Q: The target is a CobW/HypB/UreG nucleotide-binding domain-containing protein from a marine sediment metagenome.

Target sequence: MEIKVLESVLRVNEELAKSNKNFFKKKDIFAINIMSSPGAGKTSLVVESLKRIKEEIKSAVIVGDYTGKIDAERIGKLEIPTLQLETASCHLDANMLSQALKNMDLENINLLFIENVGNLICPAEYKLGVNKNIVILSTPEGSDKPFKYPLMFSISDVLIINKIDLIQSVDFNIEKVKSTVLKLNPKIKIFTMSCKTSEGIDNWTNWIKSELKM

Starting nanobody, numbered sequentially rather than by an antibody scheme: QVQLQQSGGGLVQAGGSLRLSCAASGRTSSIHWVGWFRQAPGKEREFVGGIYILSGFTTYADSVRGRFTISRDDAKATVYLQMNSLKPEDTAVYYCATEDHSLSSDDGFDSLIWGQGTQVTVSS

Predicted complex (target, then binder):
């Protein structure tokens, strides 16, 4: 009984994800789902990206954090359309995204960042219907996450290795992580960066512009 | 508050089979993933395999792929590790573990909730 209920949840979510995908295609919106552990730098990535691209690309943000986290306030200081979704869940699902899309004025928006709930497990199981899935792995988290939680890295289009400014102070092997992830997902794009120092961020934002054919 | 109670294990001849159980209690609806780990004497704890509860997706370390199978019984809130074609190298204390995301911590996912451990001994 419980197994059938869980399968029904995933099937319903996939149908709504398809509807979201059609919405993005129809509206000419490039949607990016950003996933990571807490504290890996999701909000910093969104903020630093928008600082570099918002004058060229009309952008919006959906923040899927719990109400006690103030990620939406940081993004709102950029005067970018921002909607915060409140959830007690460890993930966003396609229904939550669908409802957020209905409550935003997305006319003339071409880039949508979705900041998912911070964990490396639950969000990997719920398709949202976006154009690209991004996983952030920070250097203090260690090198073993792709081995422990391979689904997240298997479904992601981009791996961002963040906080490389800390590499000399932590036990993190960039080449081992790249090798492990490429075995799981040979087509994944990999960027290394520090949102704190700005190192590597231009490579990521140039890739976004390339995906939007700019 | 999730608690993991392990059972199974013991002594078996090489080539034999054992099944380990990891029964969850407490807020079992907060369990989204269960991992199996093992620790041989004098070695660090290593990942054996894991299962995503919602999808049933499983992963395995190369050293056990094809010999070990992870399954679940959601009605009993229990995850199993079926170990076939056991080798003396599989001798270790086996642990199940999960992450309890309901605790929402600024520290992130650095800590796992562990079962108590189950000794598996494979004699040659």
């Amino acid at each position: 009984m419980e197994i059938k209920v869980l399968e029904s949840v995933l099937r319903v979510n996939e149908e709504l994800a398809k509807s979201n995908k059609n919405f993005f295609k129809k509206k000419d919106i490039f949607a990016i789902n950003i996933m990571s552990s807490p504290g890996a730098g999701k909000t910093s990535l969104v903020v630093e990206s928008l600082k570099r691209i918002k004058e060229e690309i009309k952008s919006a943000v959906i923040v899927g954090d719990y109400t006690g986290k103030i990620d939406a306030e940081r993004i709102g200081k950029l005067e970018i359309p921002t909607l915060q979704l409140e959830t007690a869940s460890c993930h966003l699902d396609a229904n939550m995204l669908s409802q957020a899309l209905k409550n935003m004025d997305l006319e003339n928006i071409n880039l949508l960042f979705i900041e998912n709930v911070g964990n490396l497990i639950c969000p990997a199981e719920y398709k949202l219907g976006v154009n690209k899935n991004i996983v952030i792995l920070s250097t203090p988290e260690g090198s073993d996450k792709p081995f422990k939680y391979p689904l997240m890295f298997s479904i992601s289009d981009v791996l961002i290795i963040n906080k490389i400014d800390l590499i000399q102070s932590v036990d993190f092997n960039i080449e081992k992580v790249k090798s492990t992830v490429l075995k799981l997902n040979p087509k994944i794009k990999i960027f290394t960066m520090s949102c704190k120092t700005s190192e590597g961020i231009d490579n990521w934002t140039n890739w976004i512009k390339s995906e939007l054919k700019m | 508050q999730v608690q993991l109670q392990q059972s199974g294990g013991g002594l078996v001849q090489a080539g034999g089979s054992l099944r380990l159980s990891c029964a969850a209690s407490g807020r079992t609806s907060s369990i989204h993933w269960v991992g199996w780990f093992r620790q041989a004497p004098g070695k660090e704890r290593e990942f054996v395999g894991g299962i995503y509860i919602l999808s049933g997706f499983t992963t395995y370390a190369d050293s056990v792929r094809g010999r070990f199978t992870i399954s679940r019984d959601d009605a009993k809130a229990t995850v199993y590790l079926q170990m076939n074609s056991l080798k003396p190298e599989d001798t270790a204390v086996y642990y199940c573990a999960t992450e309890d995301h309901s605790l929402s911590s600024d520290d992130g996912f650095d800590s796992l909730i562990w079962g108590q451990g189950t000794q598996v001994t494979v004699s040659s």

A: All structures and binding outcomes here are computed predictions, not measurements.

Q: The first trial makes Y52F in the binder's CDR2 and G108R in its CDR3. What happens?

A: The pair is predicted to diminish binding greatly, so the starting design remains the reference, the design that new mutations build on. Binder Tyr52 lies against target Ile121, Glu125 and Leu151 and hydrogen-bonds to the Leu151 backbone, while binder Gly108 has no stable contact. The variant cannot be placed reliably. Phenylalanine lacks the hydroxyl for that bond, but a bulky arginine could also disturb CDR3.

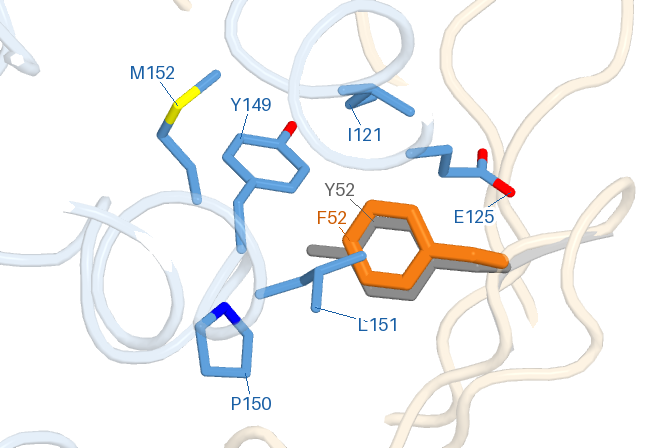
Y52F near target Ile121, Glu125 and Leu151, with the old side chain gray, the new one orange and target residues blue. Throughout, dashed lines are the polar contacts of just the one model drawn; the text goes by what most predictions agree on, which may be fewer bonds.

Q: What about Y52N, with W33Y in CDR1?

A: The calculation strongly disfavors it. Binder Trp33 rests on target Ile121 and Tyr149, so it shares Ile121 with binder Tyr52. Shrinking both side chains plausibly strips the cover from this hydrophobic patch, though no dependable pose emerges to show it.

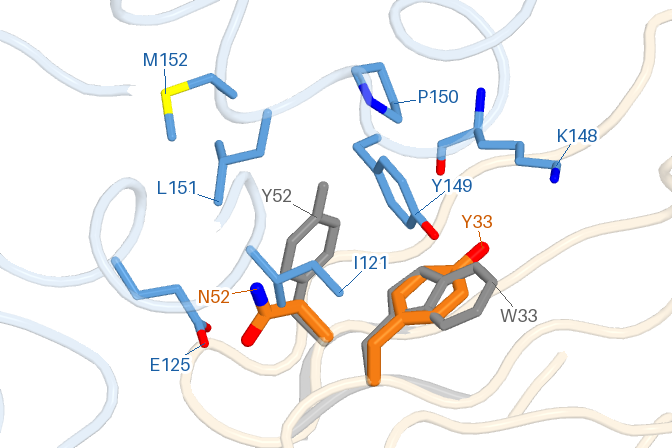
Y52N and W33Y, overlaid on the reference pose, near target Ile121, Tyr149 and Leu151.

Q: How do I31V in CDR1 and S102E in CDR3 fare?

A: They give a predicted gain, and this variant becomes the reference. Neither position holds a steady contact with the target before or after, so the contacts do not explain the result.

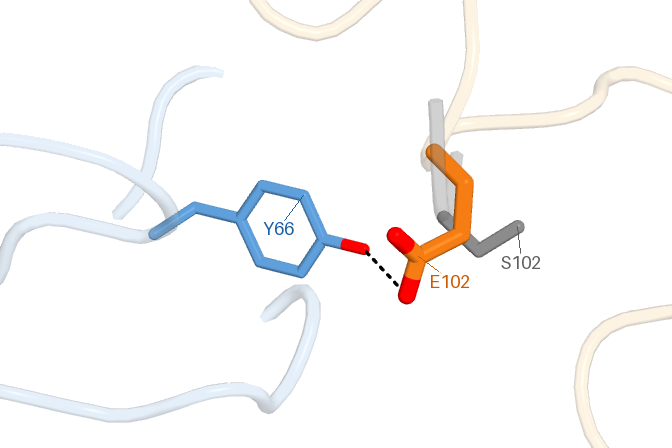
S102E beside target Tyr66.

Q: And H101P with L112F, both in CDR3?

A: That is a large predicted loss. In the reference, binder His101 hydrogen-bonds to target Tyr66 and sits against Tyr66 and Cys90, while binder Leu112 grazes target Tyr149. The variant has no trustworthy pose. Proline cannot make the histidine's bond and restricts the backbone, but this trial cannot separate the two mutations.

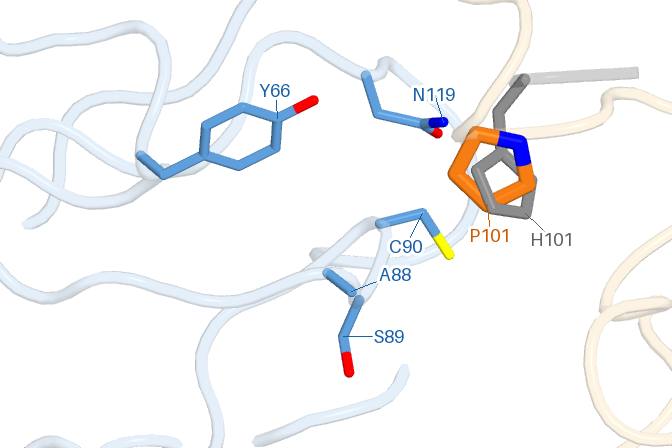
H101P with target Tyr66, Cys90 and Asn119.

Q: What do F57I and T59R do in CDR2?

A: They are predicted to diminish binding sharply. Binder Phe57 lightly touches target Pro150 and Leu151, and binder Thr59 rests on Pro150. A long, charged arginine may suit that nonpolar surface poorly, or the ring may be missed; the variant's placement is too uncertain to tell.

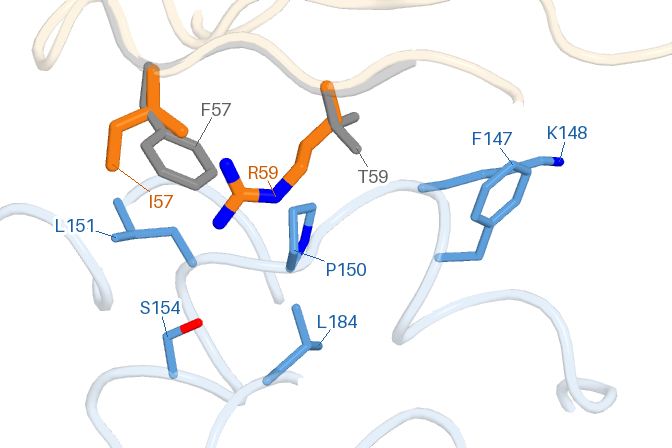
F57I and T59R, overlaid on the reference pose, near target Phe147, Pro150 and Leu151.

Q: What if the only mutation is F57G?

A: It is heavily disfavored by the calculation, again with no reliable pose. Binder Phe57 thus seems to matter more than its light contact with target Pro150 and Leu151 suggests. The ring may shield the edge of the interface, or glycine may make CDR2 too flexible.

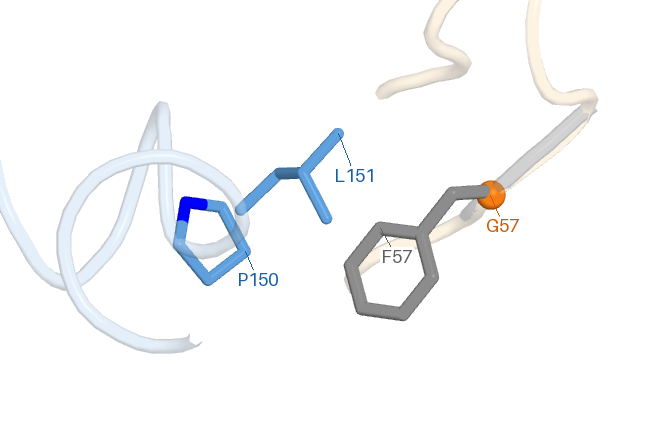
F57G, overlaid on the reference pose, beside target Pro150 and Leu151.

Q: And H101P by itself?

A: A predicted loss, though milder than with L112F. Binder Pro101 keeps the contact with target Cys90 but gives up both the packing and the hydrogen bond at Tyr66, which may account for the cost. The comparison suggests that L112F adds harm alongside this proline.

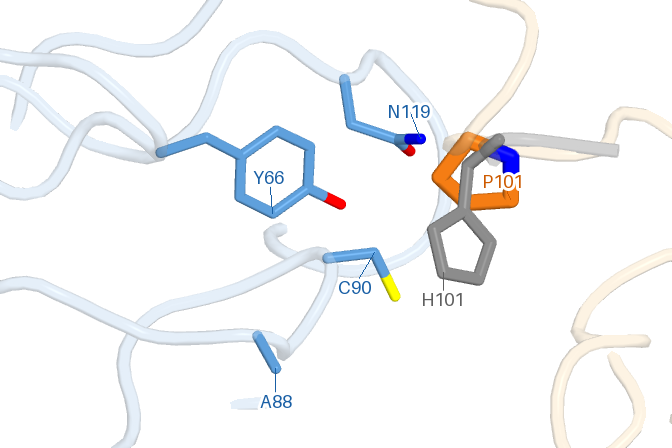
H101P alone, near target Tyr66, Ala88 and Cys90.

Q: The next trial combines L54Y in CDR2 with S105D and F109L in CDR3. What is the result?

A: The combination is predicted to diminish binding. Binder Leu54 nestles among target Leu6, Leu10, Glu125 and Tyr126, whereas tyrosine keeps only Leu6 and Tyr126. Binder Leu109 loses the phenylalanine's contact with target Ser37, and binder Asp105 brushes target Pro38 but, unlike the serine, not Thr67. Thinner packing is a likely cause, with no single mutation to blame.

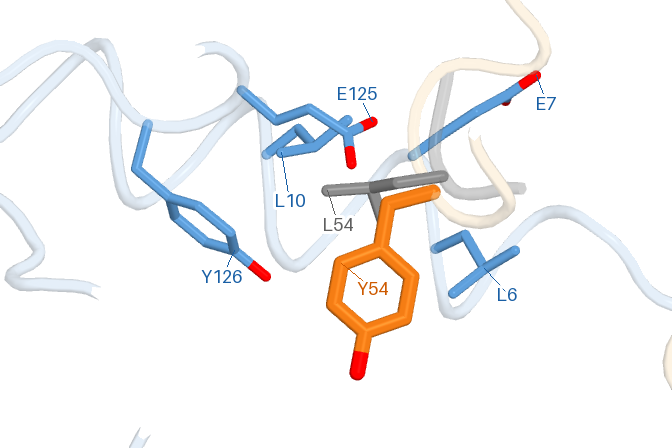
L54Y among target Leu6, Leu10, Glu125 and Tyr126.

Q: How about H32L in CDR1 together with H101F?

A: The calculation disfavors them, and the pose shifts. Binder His32 touches target Cys90 and Cys122, while leucine reaches only Cys122. Binder residue 101 leaves target Tyr66 and Cys90 for Asn119, Ile121 and Cys122. Its new packing apparently does not make up for losing Cys90 at both positions and the bond to Tyr66.

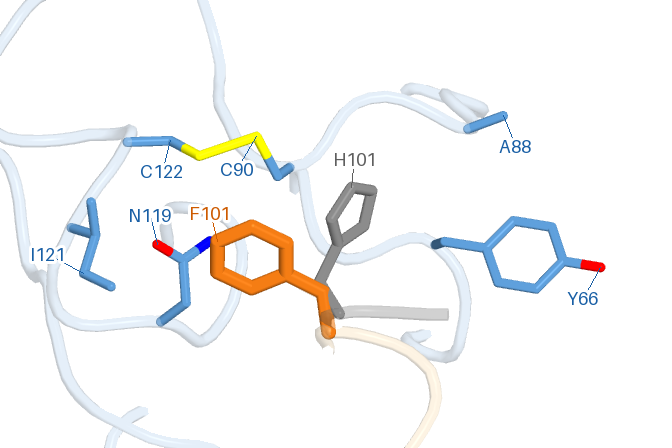
H101F with target Tyr66, Cys90, Asn119, Ile121 and Cys122.

Q: What comes of L103E, F109R and L112F, all in CDR3?

A: Together they are predicted to boost binding, and all three enter the reference. Binder residue 103 has no stable contact either way, and binder Phe112 grazes target Tyr149 as leucine does. Binder Arg109 trades packing against target Ser37 for light contact with Pro140 and Lys145.

The clearer changes lie elsewhere: binder Glu99 gains a hydrogen bond to target Asn119, the backbone of binder Gly108 bonds to target Lys145, and binder Asp74 meets target Met1. CDR3 may be settling into a better arrangement, but the credit cannot be divided.

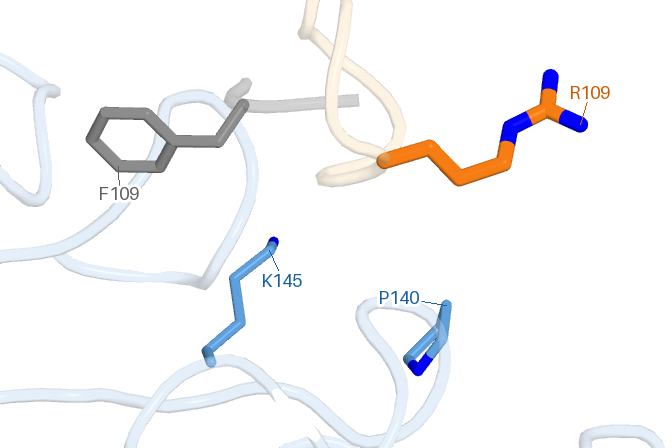
F109R near target Pro140 and Lys145, with the earlier binder overlaid on the new pose.

Q: From that reference, what do L54F and G108Y do?

A: They bring a large predicted loss. Binder Phe54 retains target Leu6 and Glu125 but loses Leu10 and Tyr126. Binder Tyr108 lies against target Gly39, Pro140 and Glu141, without the glycine's backbone bond to Lys145. Binder Glu99 also switches its bond from target Asn119 to Tyr149, and binder Asp110 stops packing against that tyrosine. Either new ring may be too bulky for its site.

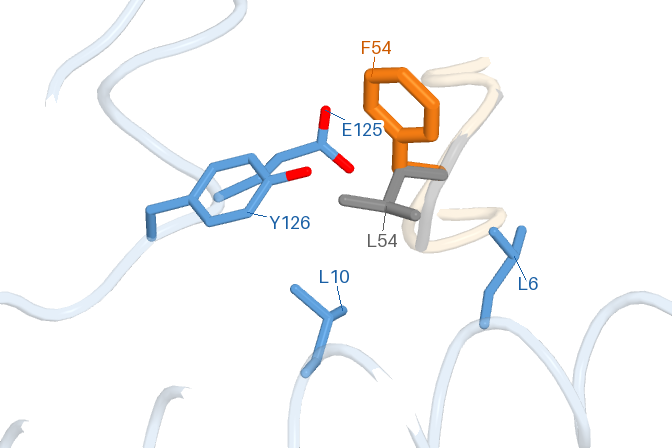
L54F among target Leu6, Leu10, Glu125 and Tyr126.

Q: What does D110G do in CDR3?

A: This mutation is predicted to diminish binding. Although close to the like-charged target Asp144, binder Asp110 forms salt bridges with target Lys145 and Lys148 and a hydrogen bond with Tyr149. Glycine keeps none of these. The bonds from binder Glu99 to target Asn119 and binder Gly108 to target Lys145 also go. New ones, from binder Glu99 to target Tyr149 and binder His101 to target Asn119, seem not to replace the lost anchor.

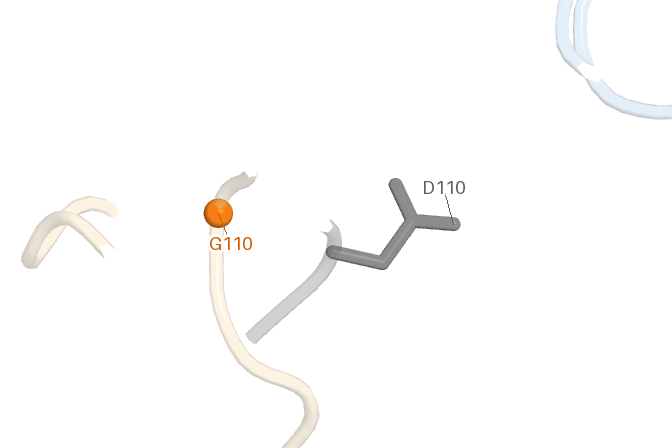
D110G, with the earlier binder overlaid on the new pose and no target residue near enough to draw.

Q: And D110P combined with H101F and F112Y?

A: Predicted binding is about unchanged, and the reference stays. Binder Pro110 touches target Lys145 but makes no salt bridges, and the same bonds from binder Glu99 and Gly108 disappear. However, binder Tyr112 now hydrogen-bonds to target Tyr149, and binder Phe101 covers target Asn119, Ile121 and Cys122, where histidine only skims Asn119. These additions may offset the missing aspartate.

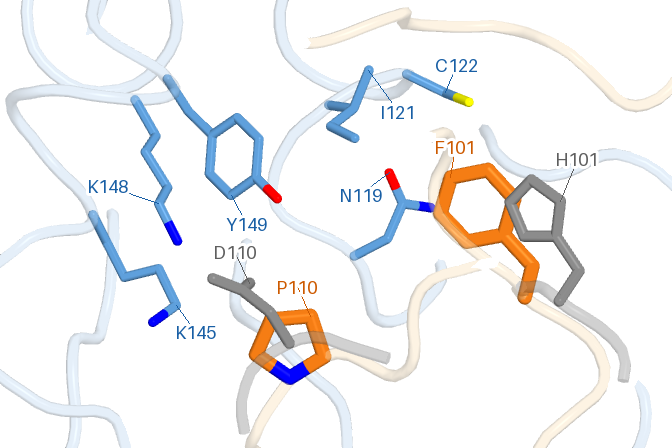
H101F and D110P with target Asn119, Ile121, Cys122, Lys145, Lys148 and Tyr149.

Q: How does the calculation treat S105A and D107G in CDR3?

A: It disfavors them. Binder residue 105 brushes target Pro38 either way, while binder residue 107 swaps a faint contact with target Pro140 for faint ones with Ser37, Pro38 and Glu141. Binder Gly108 loses its bond to target Lys145, and binder Asp110 and Asp74 lose their packing against target Tyr149 and Met1, respectively. An extra glycine may loosen the loop, though the alanine could contribute too.

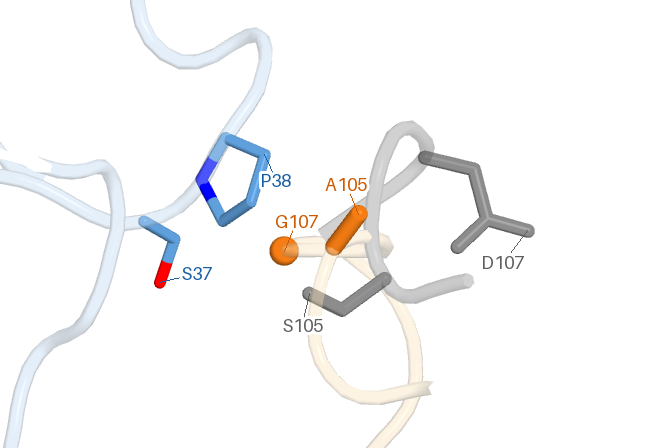
S105A and D107G near target Ser37 and Pro38, with the earlier binder overlaid on the new pose.

Q: What about L54D alone?

A: It is predicted to diminish binding severely. Binder Asp54 still touches target Leu6 and Tyr126, and even hydrogen-bonds to Tyr126, but it loses Leu10 and puts a negative charge beside Glu125. Binder Asp74 also leaves target Met1. Repulsion probably adds to a poorer hydrophobic fit: tyrosine, phenylalanine and aspartate here all give up target Leu10.

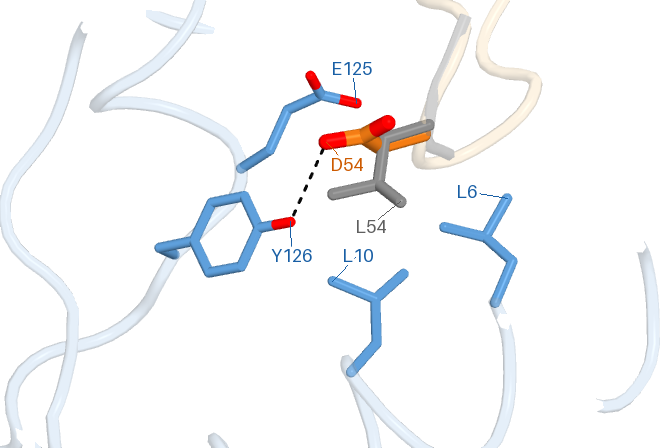
L54D among target Leu6, Leu10, Glu125 and Tyr126.

Q: And S111V in CDR3?

A: The mutation is favored by the calculation and joins the reference. Neither serine nor valine has a stable target contact, and binder Asp74 loses its contact with target Met1, so the contacts offer no explanation. Valine might steady the loop next to binder Asp110, but that is conjecture.

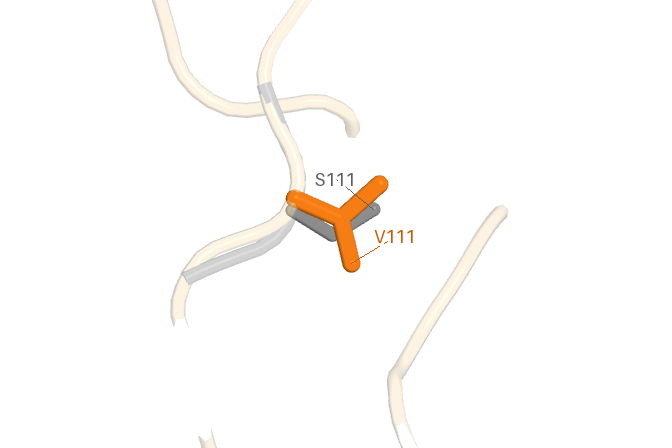
S111V, with no target residue near enough to draw.

Q: Which design comes out best overall?

A: The one carrying I31V, S102E, L103E, F109R, S111V and L112F. It shows a large predicted gain over the start, with a confidently modelled interface.

Final sequence: QVQLQQSGGGLVQAGGSLRLSCAASGRTSSVHWVGWFRQAPGKEREFVGGIYILSGFTTYADSVRGRFTISRDDAKATVYLQMNSLKPEDTAVYYCATEDHEESSDDGRDVFIWGQGTQVTVSS

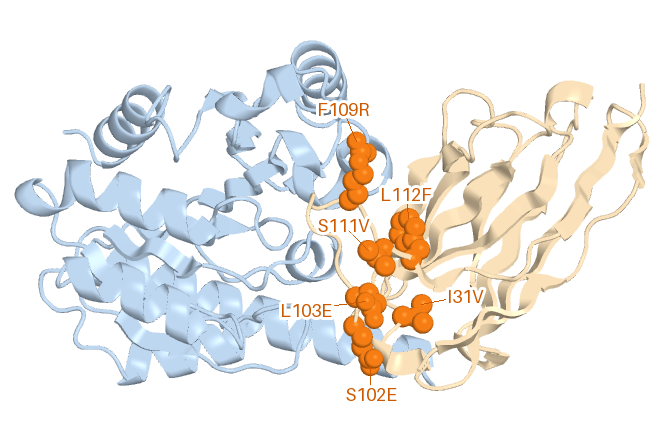
The final complex, with the target pale blue, the binder pale orange and side chains that differ from the start as orange spheres.

Q: What does this target want from a binder?

A: The predictions favor keeping an aromatic core, with binder Trp33 and Tyr52 over target Ile121 and Tyr149, and binder Tyr52 bonding to the backbone of target Tyr149 and Leu151. They also favor binder Phe57 against target Pro150 and Leu151, and an aliphatic binder Leu54 reaching target Leu6 and Leu10.

Around this core, binder His32 meets target Cys90 and Cys122, and binder Thr59 meets target Pro150. Binder Ser55 bonds to target Glu125, and binder framework residues Phe37 and Phe47 lie against target Lys148, though no trial tests those three.

In CDR3, the predictions favor an acidic binder Asp110 facing target Lys148 and Tyr149, and histidine over proline at 101. The best design also keeps hydrogen bonds from binder Glu99 to target Asn119 and from the binder Gly108 backbone to target Lys145.

They disfavor aspartate at binder position 54 and glycine at 57 or 110. Rings at 54, large residues at 108 and replacements for Tyr52 also look risky, though they appear only in combinations. The predicted gains all come from positions with little or no direct contact in the final design, mostly in CDR3, which favors preserving the core and varying the loop residues around it.